# Nanobody mutations against CyaY

The target was the iron donor protein CyaY from an Acidobacteriota bacterium.

Target sequence: MDISEFQQRASDLFEQLQDGLDRYQDDLDYEFGHAKLVIHALTKPDVYVVNTQQAAFQMWMAGQAKAWHFDWDEQREDWYDAKNKIGIHEALSTCLSQLCGKAITL

Starting nanobody, numbered sequentially along the chain: QVQLVESGGGLVQAGGSLRLSCAASGALSSFRHMTWFRQAPGKEREFVAAVVFERGRTTYLPSVKGRFTISRDNAKNTVYLQMSSLKPEDTAVYYCGGRLSSIDSDEYGRIYWGQGTQVTVSS

Predicted structure:
């Protein structure tokens, strides 16, 4: 993967995540800028952050003292964390569902 | 440091109205959203209402929806909670909270709280 491909796939992911988050505006707010997506719960102090790590060609996610590092997986066609064995959509959906106390599916 | 100061609490008869104010020491534009929470003695803190500033979106606890209205006045750096049709169960200390925009900083998850204002609704 070169830098151009990485930037395009990262941009696609950020659009997908923002479109998903827009369905839950009663529970969540977010800010996006500088290749960083910061997700706020309205009822809790907790925050999740998704950002690029271009030097590694990875997407990173962090919150509640945990971190995930996702590589693009060609077979899954998804950003996947091999260490935690989870894709980014599922990881973020699970974390936000726990935070909000209701089903959040991104 | 940002400071939030609540006012407007007091004693009111059931069915009455109050308007709470939350004055910020900095510009409201520095916040992503402002919230009102309440806490009755021996109870956990309960979300009441929020306003998300970018789009003006408001969200309410179901039991207060239609009775309470959150609003803002940017010129006065103040968020309001207009409470109507008050019930004894609305008795609590009301707190405002504000989350600063964090896109340009490393201060994630930070919420600033006021000291609270007492609302007592008598039957």
């Amino acid at each position: 993967m070169d830098i151009s491909e990485f930037q395009q796939r990262a941009s696609d992911l950020f659009e997908q995540l923002q479109d998903g988050l827009d369905r839950y505006q009663d529970d969540l707010d977010y800010e996006f800028g500088h290749a960083k997506l910061v997700i706020h719960a309205l009822t809790k102090p907790d925050v999740y952050v998704v950002n690029t790590q271009q030097a590694a060609f990875q997407m990173w996610m962090a919150g509640q003292a945990k971190a995930w590092h996702f590589d693009w997986d060609e077979q899954r066609e998804d950003w996947y964390d091999a260490k935690n064995k989870i894709g980014i959509h599922e990881a973020l959906s699970t974390c936000l569902s726990q935070l909000c106390g209701k089903a959040i599916t991104l | 440091q940002v400071q939030l100061v609540e006012s407007g609490g007091g004693l009111v008869q059931a069915g009455g109205s109050l308007r709470l104010s939350c004055a910020a020491s900095g510009a409201l534009s520095s916040f992503r959203h402002m919230t009102w929470f309440r806490q009755a003695p021996g109870k956990e803190r309960e979300f009441v209402a929020a306003v998300v500033f970018e789009r003006g979106r408001t969200t309410y606890l179901p039991s207060v929806k239609g009775r309470f209205t959150i609003s803002r006045d940017n010129a006065k750096n103040t968020v309001y909670l207009q409470m109507s049709s008050l019930k004894p169960e609305d008795t609590a200390v009301y707190y405002c909270g504000g989350r600063l925009s964090s896109i340009d900083s490393d201060e994630y998850g930070r919420i600033y709280w006021g000291q609270g204002t007492q609302v007592t609704v008598s039957s």

All structures and outcomes here were computed, and none came from a measurement.

Round 1. The binder received R32G in CDR1 and I103T in CDR3. R32 had formed a salt bridge with target D29 and hydrogen-bonded to the Y30 backbone, while I103 lay against target E31, F32, G33 and K36. The predicted effect was strongly negative. No reliable pose emerged, perhaps because two interface side chains were trimmed at once.

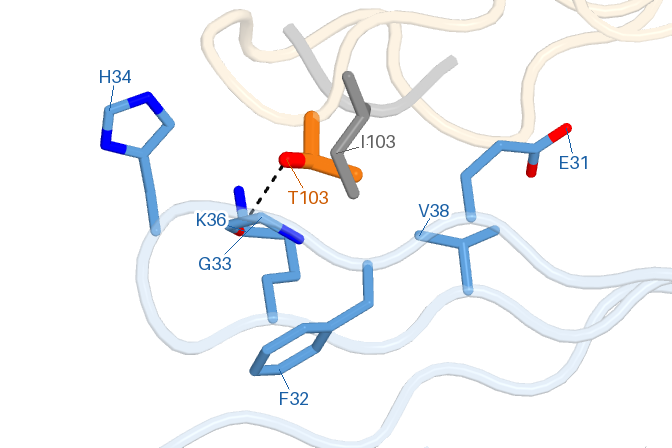
I103T near target E31, F32, G33 and K36, with the old side chain gray, the new one orange and target residues blue. In every panel, a dashed line is a polar contact in that particular model; the text counts only contacts that most of the models share.

Round 2. R32P replaced the same arginine, and S105M changed a CDR3 serine that grazed target K36. The variant ranked lower and could not be placed with confidence. Proline cannot supply arginine's charge or hydrogen bonds, which may have contributed.

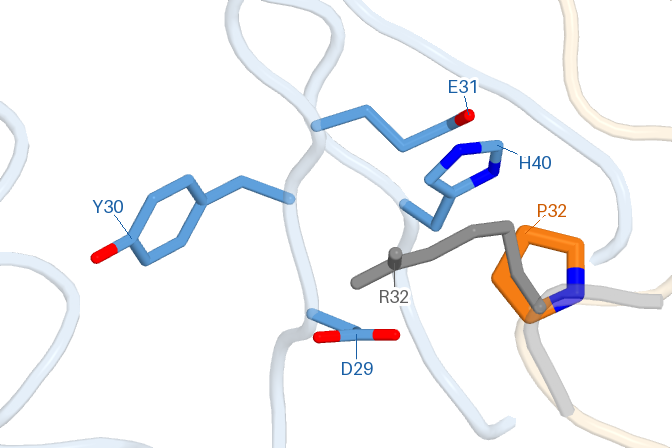
R32P beside target D29, Y30, E31 and H40.

Round 3. R57Y in CDR2 was paired with Y108T in CDR3. R57 had touched target Q25 and formed a salt bridge with D26; Y108 had hydrogen-bonded to target K36 and covered V38 and V49. The ranking was essentially unchanged, and the parent stayed. Y57 hydrogen-bonded to target D26 and T108 met target V38 and V47, plausibly offsetting the lost contacts.

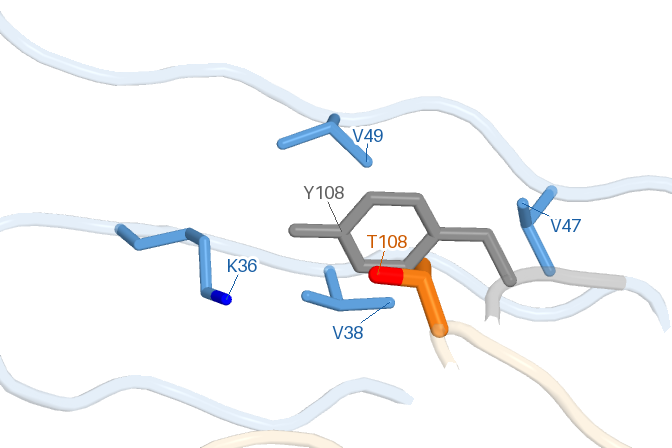
Y108T with target K36, V38, V47 and V49.

Round 4. H33Y changed a CDR1 residue resting on target H40 and L42, and G109L a CDR3 glycine skimming target P45 and V47. This design ranked higher and became the parent. Y33 kept the histidine's partners, L109 only brushed target V47, and binder Y108 traded target V49 for H40. The larger ring may have covered its patch better, though neither mutation was tested alone.

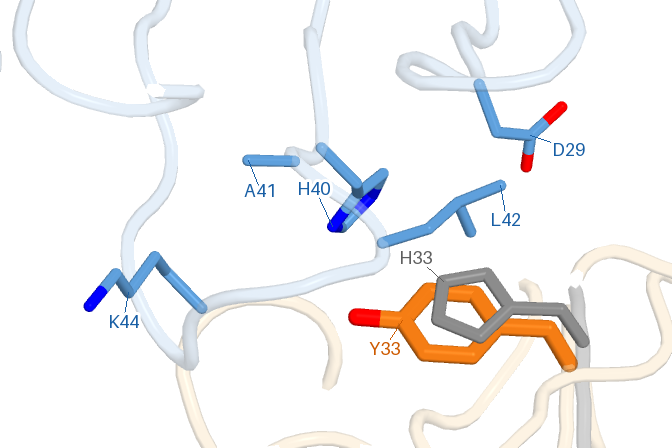
H33Y near target H40, A41 and L42.

Round 5. R32Y replaced the arginine paired with target D29, and I111F a CDR3 residue in light contact with target P45. The predicted effect was positive, and both were carried forward. Y32 hydrogen-bonded to target D29 and the Y30 backbone and also reached H40. Binder F111 and F37 packed against target P45, while binder R55 gained a salt bridge to D29. The pair apparently added aromatic packing without leaving that acid unpaired.

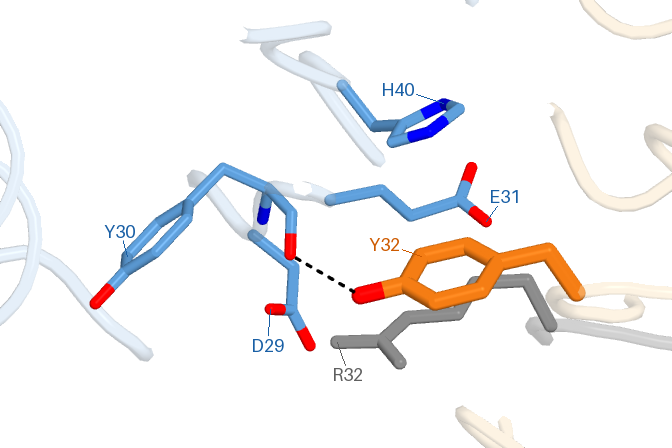
R32Y with target D29, Y30, E31 and H40.

Round 6. Y33W enlarged the ring on target H40 and L42, while R57Y replaced an arginine now engaging target Q25 and D29. The variant ranked far lower. W33 kept the same neighbors and Y57 hydrogen-bonded to target D26, but binder S102 lost a hydrogen bond to target E31. Tryptophan's bulk or the missing D29 salt bridge could have been responsible.

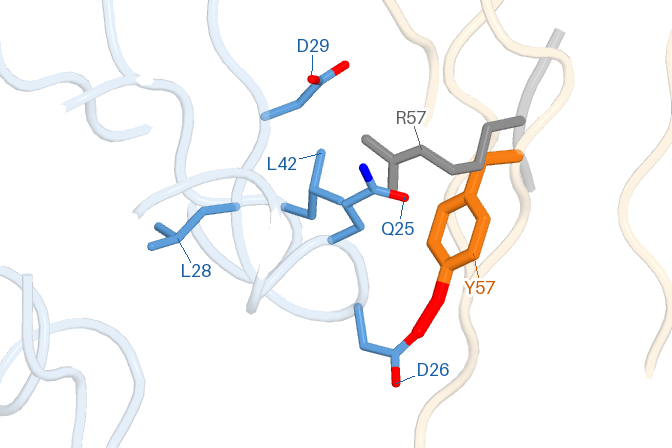
R57Y near target Q25, D26 and D29.

Round 7. R55F altered a CDR2 arginine paired with target D29, and I103Y a residue by now only grazing target E31 and H34. The design was predicted to bind worse. Y103 hydrogen-bonded to the backbone of target F32, but F55 found no lasting partner, making the lost salt bridge a likely cost.

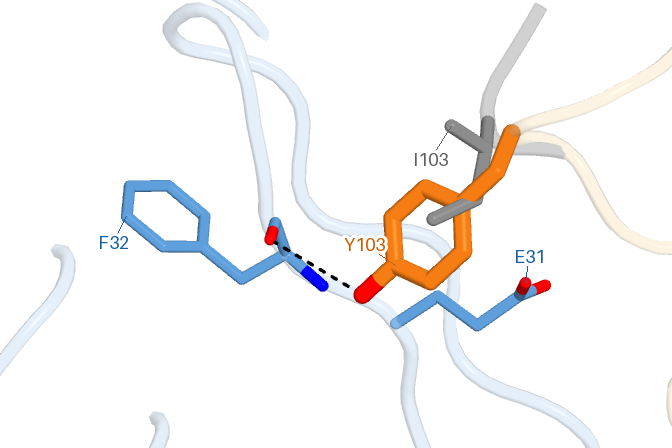
I103Y beside target E31 and F32.

Round 8. Y33K replaced the ring on target H40 and L42, and I103N the isoleucine near target E31 and H34. The predicted effect was negative. K33 hydrogen-bonded to the target backbone at A41 and K44, N103 stayed peripheral, and binder Y32 lost its bond to target Y30. The new polar contacts seemingly did not make up for the ring's packing.

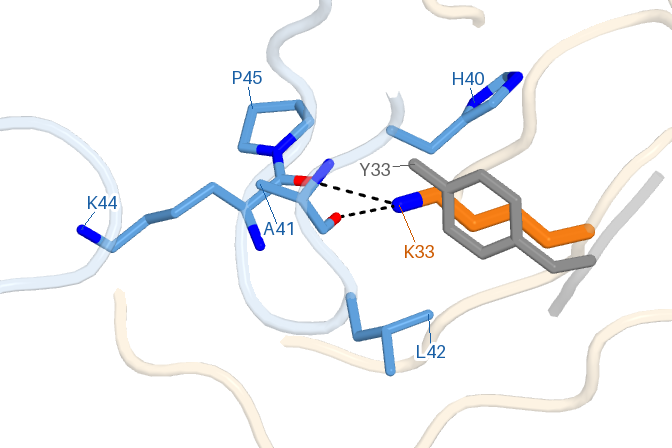
Y33K among target H40, A41, L42 and K44.

Round 9. S102K and S105N changed CDR3 serines, the first hydrogen-bonded to target E31 through both backbone and side chain, the second just reaching target K36. The variant ranked lower. Neither new residue held a stable contact, suggesting that serine's compact geometry suited E31 better than a long, positively charged side chain.

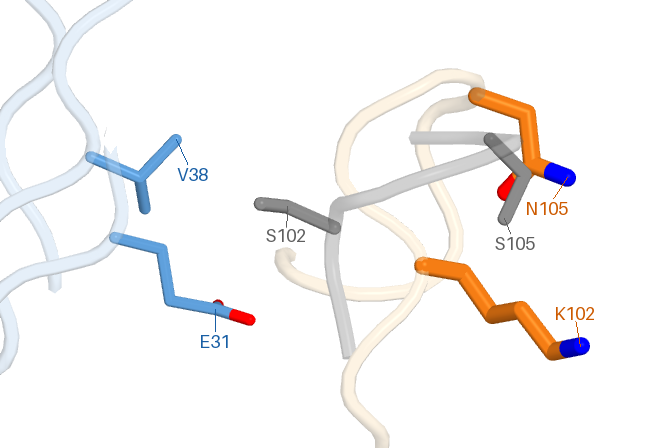
S102K and S105N with target E31 and V38.

Round 10. R55N shortened a side chain paired with target D29, and F111V one lying on target P45. Predicted binding was worse. V111 still met the proline, whereas N55 lost touch with the target, again pointing to the salt bridge.

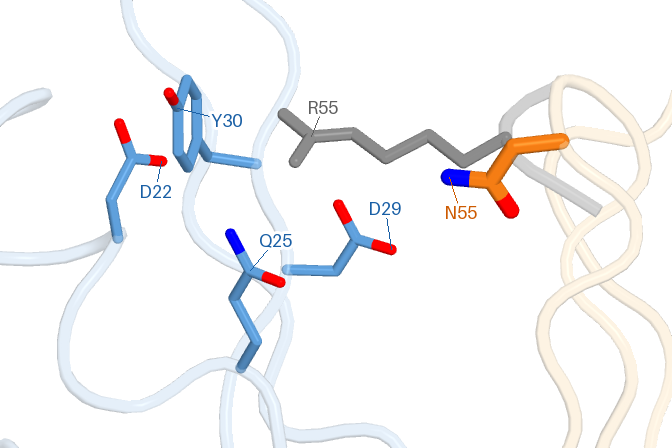
R55N near target D22, Q25, D29 and Y30.

Round 11. The mutations were V52M in CDR2 and S101T and L109R in CDR3. V52 had rested on target D29 and L42, S101 had hydrogen-bonded to target E31, and L109 had brushed target V47. The predicted effect was neutral, so the parent was retained. M52 and T101 preserved their predecessors' contacts and R109 made no steady ones, probably explaining the tolerance.

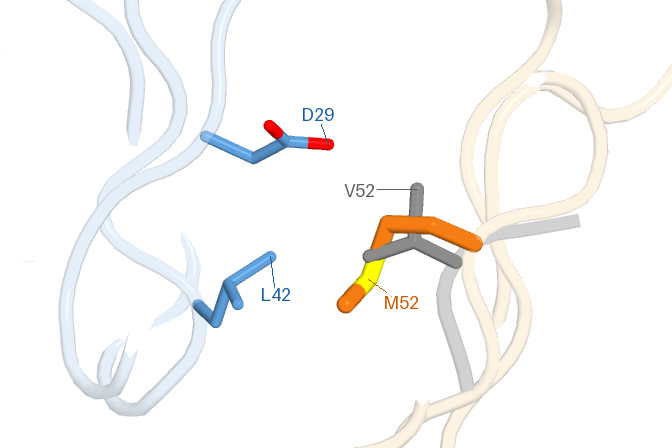
V52M beside target D29 and L42.

Round 12. R55K, I103Y and D104G were combined. R55 had paired with target D29, I103 had skimmed target E31 and H34, and D104 in CDR3 had no persistent contact. The design was predicted to bind better and became the parent. K55 kept the salt bridge and added a hydrogen bond to the target Y30 backbone, while Y103 remained marginal and G104 unengaged. The new bond may have helped, as may removing a negative charge near an acidic surface.

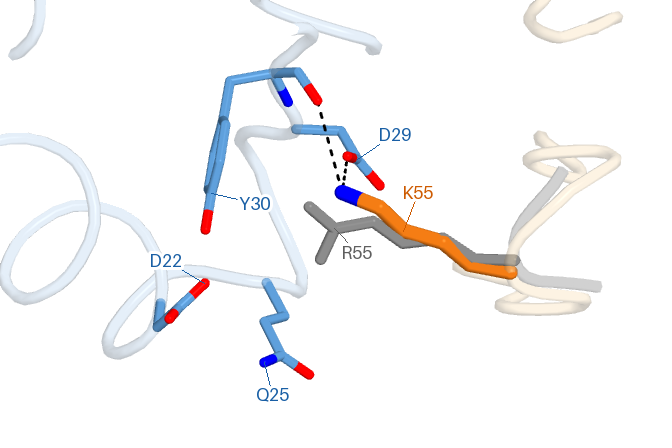
R55K with target D22, Q25, D29 and Y30.

Round 13. A50V changed a CDR2 residue without a steady partner, and Y108E the ring covering target V38 and V49. The variant ranked far lower. V50 reached target L42, but binder F47 lost its contact there, and E108 disengaged. A carboxylate probably suited the nonpolar valines poorly, although crowding by V50 was also possible.

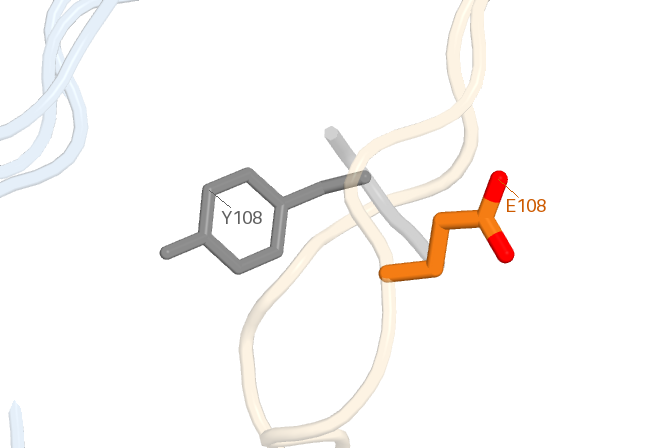
Y108E, with the old binder laid onto the new pose and no target residue near enough to draw.

Round 14. S101N, Y108D and L109W all fell in CDR3. S101 had bonded to target E31, Y108 had covered target V38 and V49, and L109 had grazed target V47. The predicted effect was strongly negative. Without a dependable pose, contacts could not explain it, but an acid at binder position 108 was again a suspect.

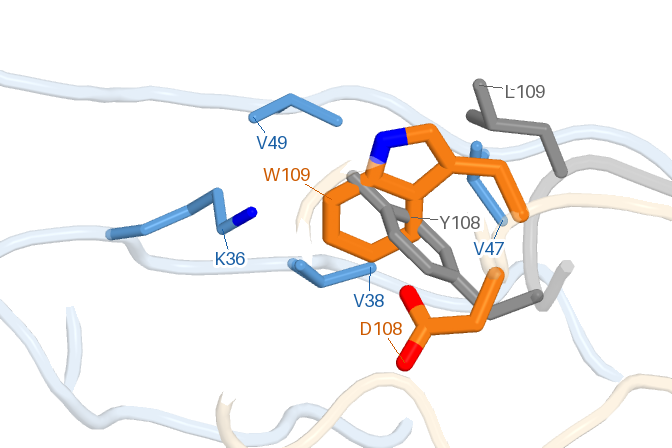
L109W and Y108D with target K36, V38, V47 and V49.

Round 15. CDR1 received Y32F, Y33F and T35L. Y32 had hydrogen-bonded to target D29 and Y30, Y33 had rested on target H40 and L42, and T35 had lightly touched that leucine. The design ranked lower. Both rings kept their packing and L35 stayed marginal, but F32 made no hydrogen bonds, suggesting that the hydroxyl there mattered.

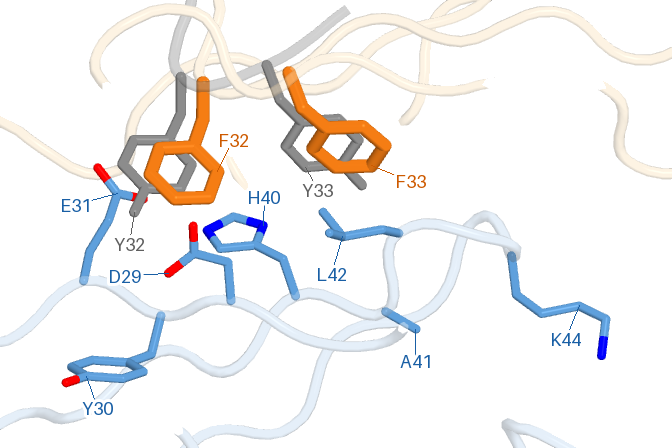
Y32F and Y33F near target D29, Y30, H40 and L42.

Round 16. Y33L was joined by R57L and T59I in CDR2. Y33 had covered target H40 and L42, R57 had engaged target Q25 and D29, and T59 had hydrogen-bonded to the target D26 backbone. Binding was predicted to be worse. Both leucines made only glancing contact, and I59 met target L42. Lost ring packing and polar bonds probably outweighed new hydrogen bonds from binder R99 and Y108.

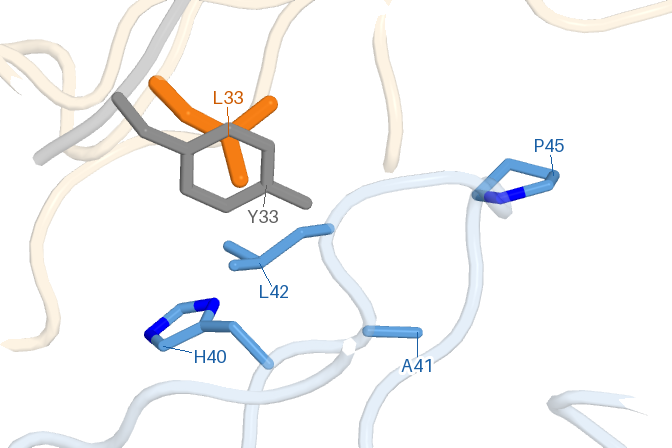
Y33L with target H40, A41, L42 and P45.

Round 17. K55I and R57N replaced the CDR2 residues that formed salt bridges with target D29. The variant ranked far below the parent. No trustworthy pose was found, consistent with this acidic region needing a positively charged partner.

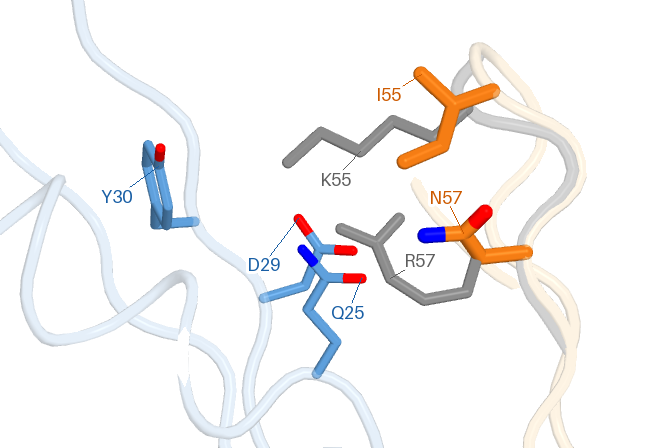
K55I and R57N near target Q25, D29 and Y30, with the variant laid onto the earlier design's pose.

Round 18. Y32F, S101H and S102N were made together. Y32 had hydrogen-bonded to target D29 and Y30, and both serines to target E31. The design was predicted to bind much worse. H101 and the N102 backbone still bonded to E31, but the side-chain bonds from binder positions 32 and 102 disappeared, as did that from K55 to target Y30. These losses likely added up.

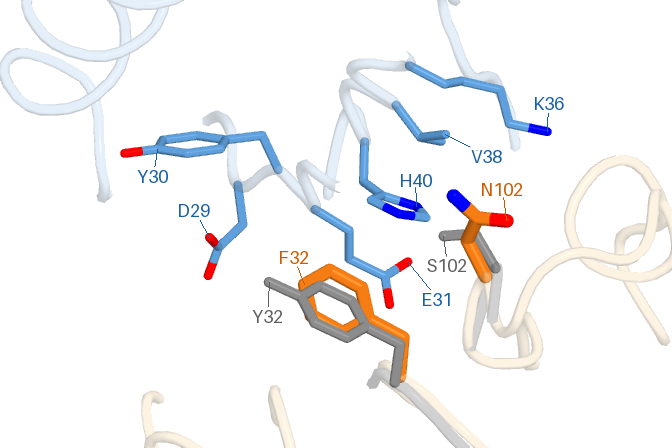
Y32F and S102N near target D29, Y30, E31 and V38.

The best design came from round 12 and ranked far higher than the start. It carried R32Y, H33Y, R55K, I103Y, D104G, G109L and I111F, and its interface was modelled with confidence.

Final sequence: QVQLVESGGGLVQAGGSLRLSCAASGALSSFYYMTWFRQAPGKEREFVAAVVFEKGRTTYLPSVKGRFTISRDNAKNTVYLQMSSLKPEDTAVYYCGGRLSSYGSDEYLRFYWGQGTQVTVSS

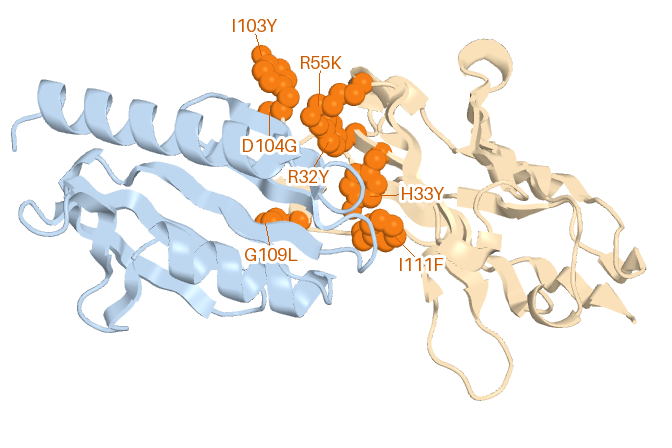
The final complex, with the target pale blue, the binder pale orange and side chains that differ from the start as orange spheres.

The predictions favored a binder that met the target's acidic strand with positive charge and hydroxyl groups. Binder K55 and R57 paired with target D29, binder Y32 bonded to D29 and the Y30 backbone, and binder S101 and S102 held target E31, with threonine tolerated at 101. Elsewhere they favored aromatic packing: binder Y33 on target H40 and L42, Y108 on target V38 and V49, and F111 with framework F37, F47 and W113 along the target loop from L42 to P45.

Because mutations came in groups, the cautions for single binder positions remained inferences. The predictions disfavored uncharged residues at 55, acids at 108, loss of side-chain hydrogen bonding at 32, larger residues at 102, and departures from tyrosine at 33.